# Designing a minibinder for a CYTH domain-containing protein

The target is a CYTH domain-containing protein from a Gemmatimonadota bacterium.

Target sequence: MGWEIERRFLVRVPEKRWPRAEEGHHLKQGYVRHGDPSVRIRTGEPRGPVLTCKSGSGVRRSEVEVVVTEEVAAALFEAAGDHVLEKVRFPIGAWTVDRFLGDLDGLALLEIELDAEDEPLPEPPAGVAVLREVTDDKRFVSGRLAALEPGERRKLVKKAYKEVDE

Starting binder: QNYDEKFSVAYMEKKGLHTYEERVAYLNNQKKEARELVASLEVSPKLLAKLYPDVKKQSKLINKQLKKLDKEKKQ

Computed backbone of the complex, before any changes:
Amino acid sequence: MGWEIERRFLVRVPEKRWPRAEEGHHLKQGYVRHGDPSVRIRTGEPRGPVLTCKSGSGVRRSEVEVVVTEEVAAALFEAAGDHVLEKVRFPIGAWTVDRFLGDLDGLALLEIELDAEDEPLPEPPAGVAVLREVTDDKRFVSGRLAALEPGERRKLVKKAYKEVDE
Amino acid sequence: QNYDEKFSVAYMEKKGLHTYEERVAYLNNQKKEARELVASLEVSPKLLAKLYPDVKKQSKLINKQLKKLDKEKKQ
């Protein structure tokens, strides 16, 4: 069975420590189906637009992908409506740091894809303060984030960091 | 970049798919799931008609890898 093995962390990155935006990948994701399984269209990857179906949550997730044309992607974004999110993804060694935009502004997640569930983690990137592992926290599943109204997105971000600061 | 990379032997080895039988099962399942995904979308018939060529293109790439696996097994 083909699985994506991934761990995710809520992080804080000082404004000065963010790489320049052009050093990252600007990703736009629209959700045609929320929940489990989720179905999304994503643009911003070098291989072009990708339609993805993801099943599961936590460290192991099943995934099916189809690379589609820009015309198909545009139509899928229309179908997604307001269930859209954007982020800039910065690859740093074995890690990726995602800086969320728009109504999710202030949210930063650190992710790593692993070869095995029990694989030891490398040191986090310099300048990235790891606050809490959120691999199993369903609030940070991207399809669920995209389903929130703008005000609820902002509240979720504020609450997430307040929980860590308390 | 190369979207057939997820159907390569290197990728399958990374994901713990080591035998011919495991790799063939994975590849056939990827074809099946892609077709089922597109067939299950609640989108217009016009959009579905534009999606099926993309699925067919991916299936052809998967079939090419399946043929490579068959040749290697016979050797």

All structures and binding changes here are computed predictions, and none has been confirmed by measurement.

## Round 1: L to K at position 48

Binder L48, in helix 3, makes no steady target contact. Does swapping it for K disrupt the binder's association with the target?

Result: No, association is predicted to improve, and this variant becomes the baseline. K48 makes no steady contact either, while binder K14 loses its packing on target D115 and binder L47 on target V72. The contacts do not explain the gain.

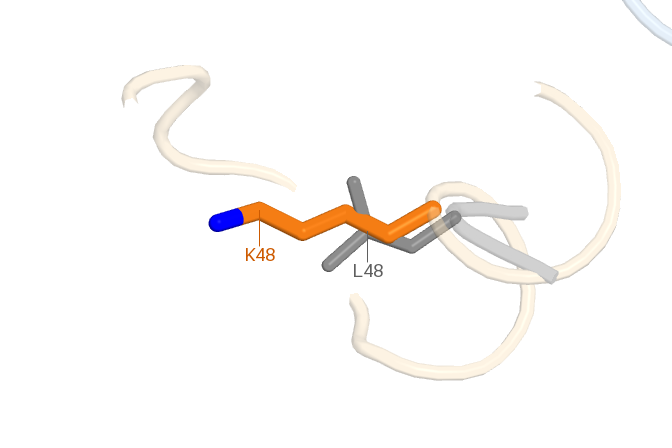
L to K at binder position 48, old side chain gray and new orange; target residues are blue in the close-ups, but none is near enough here. Dashes in these pictures mark polar contacts in a single prediction; the discussion ignores those that don't recur across predictions.

## Round 2: K to N at position 15, L to M at 47, V to A at 55

Binder K15, in helix 1, hydrogen-bonds to the target's W3 backbone and forms a salt bridge with its E113. In helix 3, L47 packs against target A75 and L76, and V55 against target V66. With all three swaps, is binding predicted to drop?

Result: Yes, sharply, so the baseline stays. N15 makes only a backbone hydrogen bond to target G2, M47 trades target L76 for V72, and A55 just grazes target V66. Binder Q30 gains a hydrogen bond to the target's E63 backbone. The lost salt bridge and thinner packing probably hurt, but no swap can be singled out.

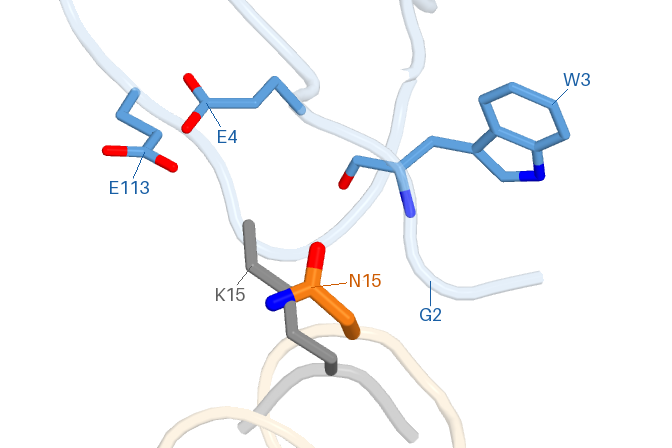
K to N at binder position 15, with target G2, W3, E4 and E113.

## Round 3: D to Y at position 4, N to S at 29, P to E at 53

Binder D4 (opening loop), N29 (helix 2) and P53 (helix 3) have no steady target contacts. In the model, do these swaps tighten or loosen the complex?

Result: They tighten the modelled complex, and all three join the baseline. Only S29 reaches the target, brushing M1. Elsewhere, binder K6 gains packing on target E65, and binder L47 regains target V72. Removing a proline may steady helix 3, though the credit cannot be divided.

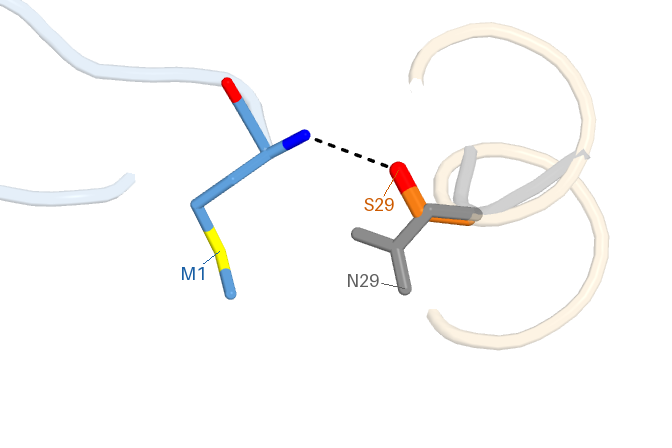
N to S at binder position 29, with target M1.

## Round 4: K to R at position 6, Q to K at 30, A to G at 34

Binder K6, in the opening loop, forms salt bridges with target E63 and E65. In helix 2, Q30 grazes target G2, and A34 grazes target V64 and V66. Is this variant worth synthesizing for tighter binding?

Result: No, it is predicted to bind worse and is set aside. R6 keeps both bridges but lies near the target's positive R47. K30 hydrogen-bonds to the target's E63 backbone, and G34 keeps its light contacts. Glycine may destabilize helix 2, but the cause is not isolated.

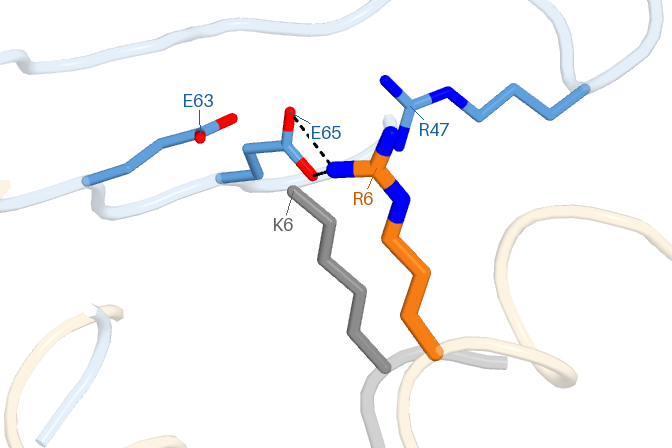
K to R at binder position 6, with target R47, E63 and E65.

## Round 5: K to Y at position 14, L to H at 47, L to V at 51

Binder K14, in helix 1, lightly touches target D115. Binder L47 packs against target V72, A75 and L76, and binder L51 against V72 and L76. Do these swaps disrupt association?

Result: Yes, severely in the prediction, and the baseline holds. Y14 packs on target D115 and hydrogen-bonds to the E113 backbone. However, H47 keeps only target A75, V51 keeps only target V72, and binder Q58 loses its hydrogen bond to the target's V67 backbone. Poorer coverage of the hydrophobic target helix plausibly outweighs the new contacts.

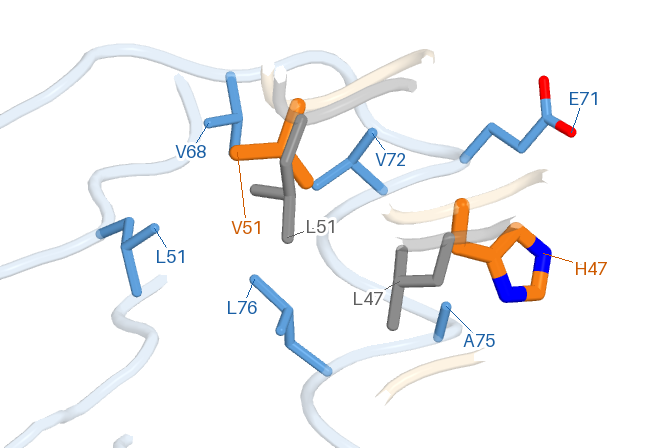
L to V at binder position 51 and L to H at 47, with target L51, V68, E71, V72, A75 and L76.

## Round 6: K to R at position 73

Binder K73, near the end of helix 3, has no steady target contact. Assume R replaces it. Is binding predicted to drop?

Result: No, it is predicted to stay about level, and K73 stays. Binder L47 loses contact with target L76, but R73 keeps the charge and stays off the interface, which probably explains the tolerance.

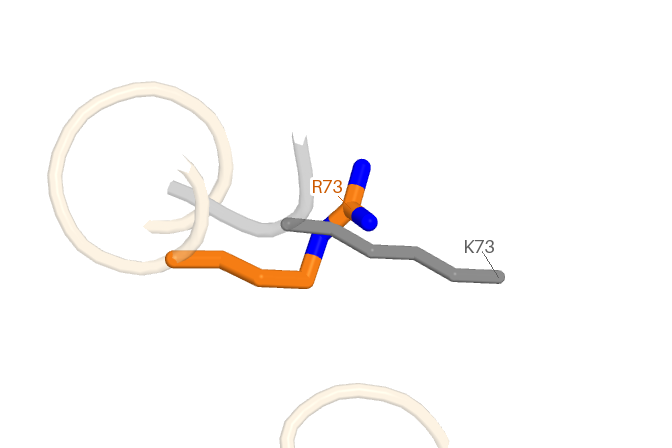
K to R at binder position 73, with no target residue near enough to draw.

## Round 7: K to R at position 50

Binder K50, in helix 3, packs against target E71 and forms a salt bridge with it. Does R tighten or loosen the modelled complex?

Result: Neither; the predicted strength hardly changes, and K50 stays. R50 keeps the packing without the salt bridge, suggesting that this bridge is dispensable.

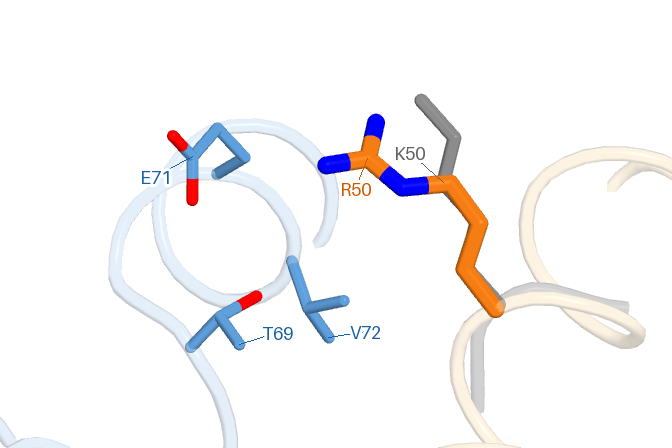
K to R at binder position 50, with target T69, E71 and V72.

## Round 8: L to M at position 51

Binder L51 rests against target V72 and L76. Is the M variant worth synthesizing for tighter binding?

Result: Probably not; predicted binding is about the same, so the baseline stands. M51 reaches both target residues, although binder L47 loses target L76. Methionine seems long and hydrophobic enough to stand in for leucine here.

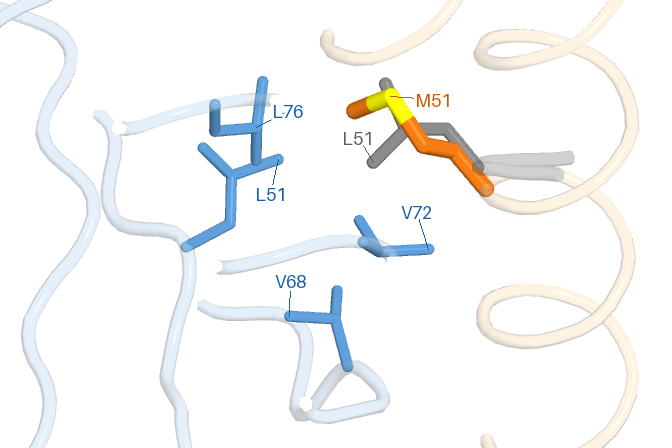
L to M at binder position 51, with target L51, V68, V72 and L76.

## Round 9: Y to P at position 11, A to H at 34, L to K at 47

Binder Y11, in helix 1, brushes target W3, and binder A34 brushes target V64 and V66. Binder L47 covers target V72, A75 and L76. Do these swaps disrupt association?

Result: Yes, predicted association is far weaker, and the swaps are dropped. The model cannot place this binder reliably, so its contacts are unknown. Proline could break helix 1, histidine could crowd the interface, and lysine puts a charge at a hydrophobic patch; any might contribute.

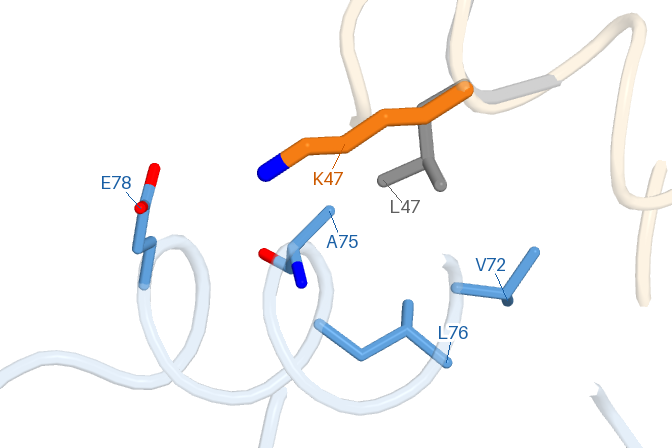
L to K at binder position 47, laid onto the baseline's pose, with target V72, A75, L76 and E78.

## Round 10: Y to N at position 3

Binder Y3, in the opening loop, packs against target R47. Assume N replaces it. Is binding predicted to drop?

Result: No, it is predicted to remain similar, and Y3 is kept. N3 leans on target V67 instead, so the loop appears adaptable enough to do without this ring.

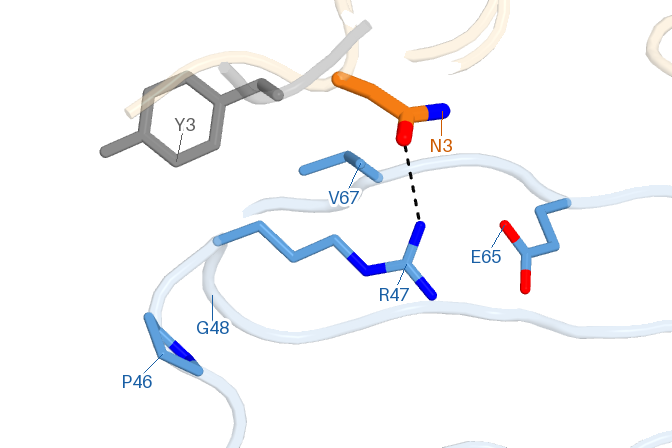
Y to N at binder position 3, with target P46, R47, G48, E65 and V67.

## Round 11: L to Y at position 61

Binder L61, in helix 3, makes no steady target contact. Does Y tighten or loosen the modelled complex?

Result: It tightens the modelled complex and enters the baseline. Y61 has no steady contact either, but binder E5 now packs against target R47. The effect may be indirect; the contacts leave its cause unclear.

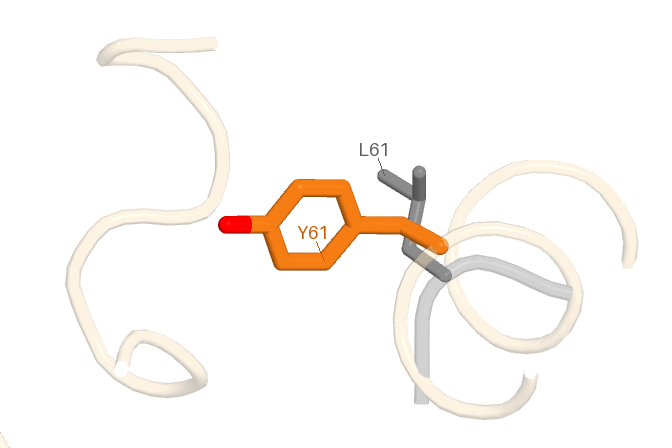
L to Y at binder position 61, with no target residue near enough to draw.

## Round 12: Q to I at position 30

Binder Q30 lightly touches target M1, G2, E63 and E65. Is the I variant worth synthesizing for tighter binding?

Result: No, it is predicted to bind worse, and Q30 stays. I30 makes no steady contact. Binder E5 also leaves target R47, and binder K6 loses a salt bridge to target E4. Glutamine probably suits this polar, acidic surface better than a branched hydrophobic side chain does.

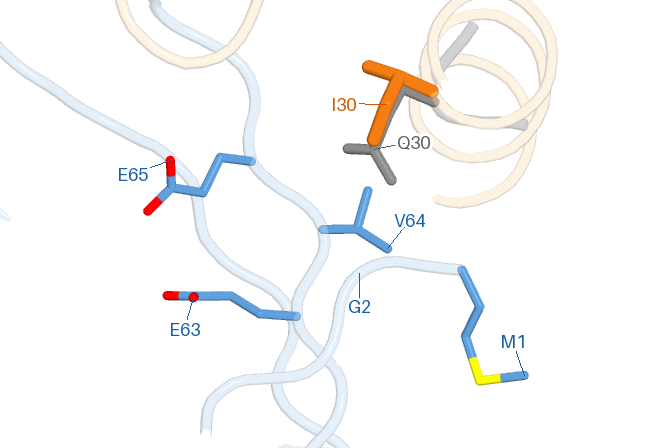
Q to I at binder position 30, with target M1, G2, E63, V64 and E65.

## Round 13: E to M at position 5

Binder E5, in the opening loop, packs against target R47. Does M disrupt association?

Result: No, predicted association is largely unaffected, and the baseline is unchanged. M5 has no steady target contact, which suggests that the packing on target R47 adds little.

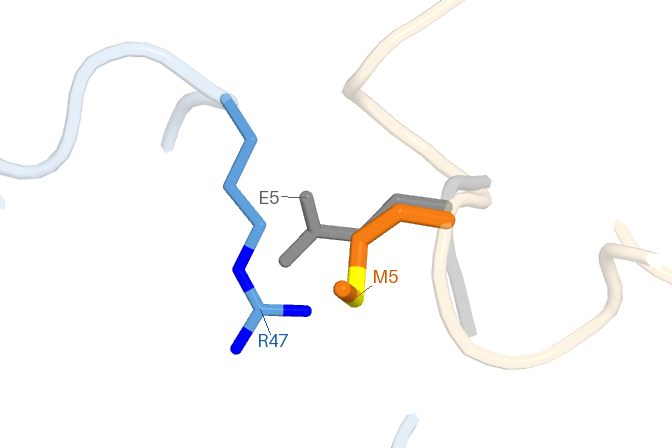
E to M at binder position 5, with target R47.

## Round 14: E to Y at position 33

Binder E33, in helix 2, hydrogen-bonds to the target's M1 backbone and packs against its V64. With Y here, is binding predicted to drop?

Result: No, it is predicted to hold roughly steady, and E33 remains. Y33 loses the hydrogen bond but still packs on target V64, which may be the more useful contact.

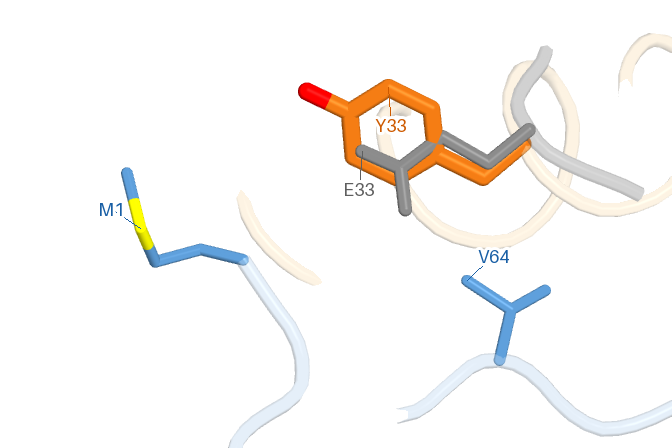
E to Y at binder position 33, with target M1 and V64.

## Round 15: Y to R at position 26

Binder Y26, in helix 2, lies against target M1. Does R tighten or loosen the modelled complex?

Result: Neither appreciably in the model, so Y26 stays. R26 only skims target M1 and G2. Binder L37 gains target V64, while binder E5 loses target R47 and binder L51 loses target L76. These shifts may roughly cancel.

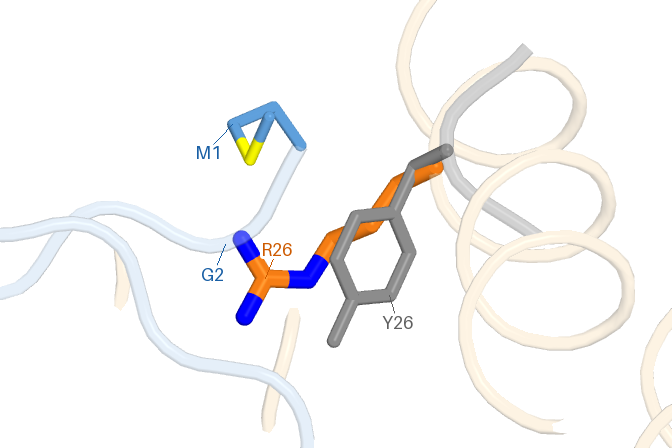
Y to R at binder position 26, with target M1 and G2.

## Round 16: L to F at position 41

Binder L41, in the loop after helix 2, just reaches target V39 and L51. Is the F variant worth synthesizing for tighter binding?

Result: No, weaker binding is predicted, and L41 stays. F41 packs against target V39, L51 and L76, but binder L37 loses target V39 and binder L51 loses target L76. Binder S29 also loses a hydrogen bond to the target's M1 backbone. The larger ring seems to displace its neighbours.

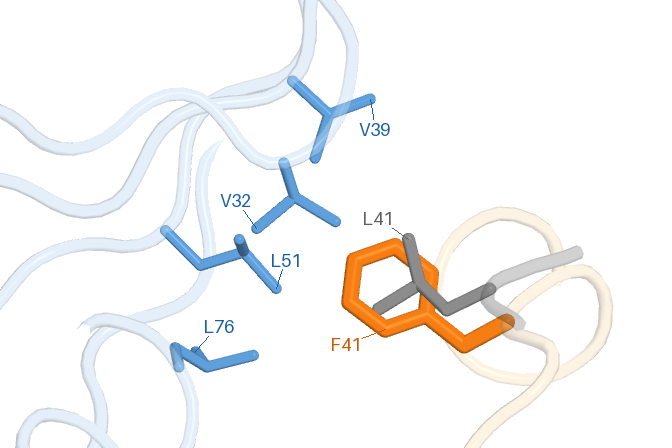
L to F at binder position 41, with target V32, V39, L51 and L76.

## Round 17: L to R at position 47

Binder L47 sits against target V72, A75 and L76. Does R disrupt association?

Result: Yes, association is predicted to weaken, and L47 is kept. R47 of the binder gains a salt bridge with target E78, but of the earlier packing only target A75 remains. The charge pair apparently cannot repay the lost hydrophobic contact.

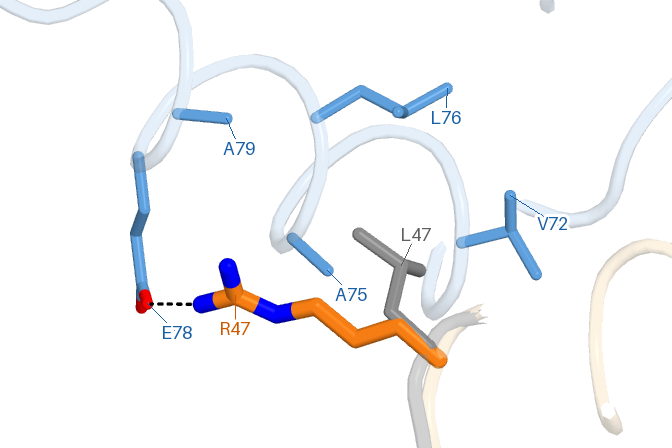
L to R at binder position 47, with target V72, A75, L76, E78 and A79.

## The final design

The best design is the baseline from round 11. It carries D to Y at position 4, N to S at 29, L to K at 48, P to E at 53 and L to Y at 61. It is predicted to bind far better than the starting binder, with a confidently modelled interface.

Final binder: QNYYEKFSVAYMEKKGLHTYEERVAYLNSQKKEARELVASLEVSPKLKAKLYEDVKKQSKYINKQLKKLDKEKKQ

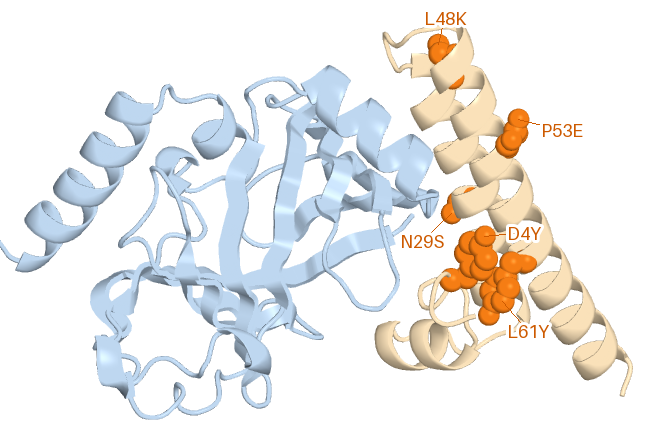
The final complex, target pale blue and binder pale orange, with side chains that differ from the start as orange spheres.

## What this target wants

The predictions favor hydrophobic coverage of target V72, A75 and L76, with leucine at binder position 47 and leucine or methionine at 51. Every replacement at 47 fares worse, though only arginine is tested alone. Binder L37 covers target V39, L51 and C53, and binder V55 covers target V66.

Around this core, the modelled interface uses positive side chains: binder K6 pairs with target E4, E63 and E65, despite lying near target R47, and binder K15 pairs with target E113. Polar binder D54 and Q58 hydrogen-bond to the target backbone at T69, E65 and V67. These roles rest on the model rather than on single swaps.

Binder positions 3, 5, 26, 33, 50 and 73 each tolerate the swap tried, while swaps away from the interface, at 48 and 61, improve predicted binding. The predictions favor keeping glutamine at 30 over isoleucine, avoiding a bulky ring at 41, and not trading hydrophobic packing at 47 for a salt bridge.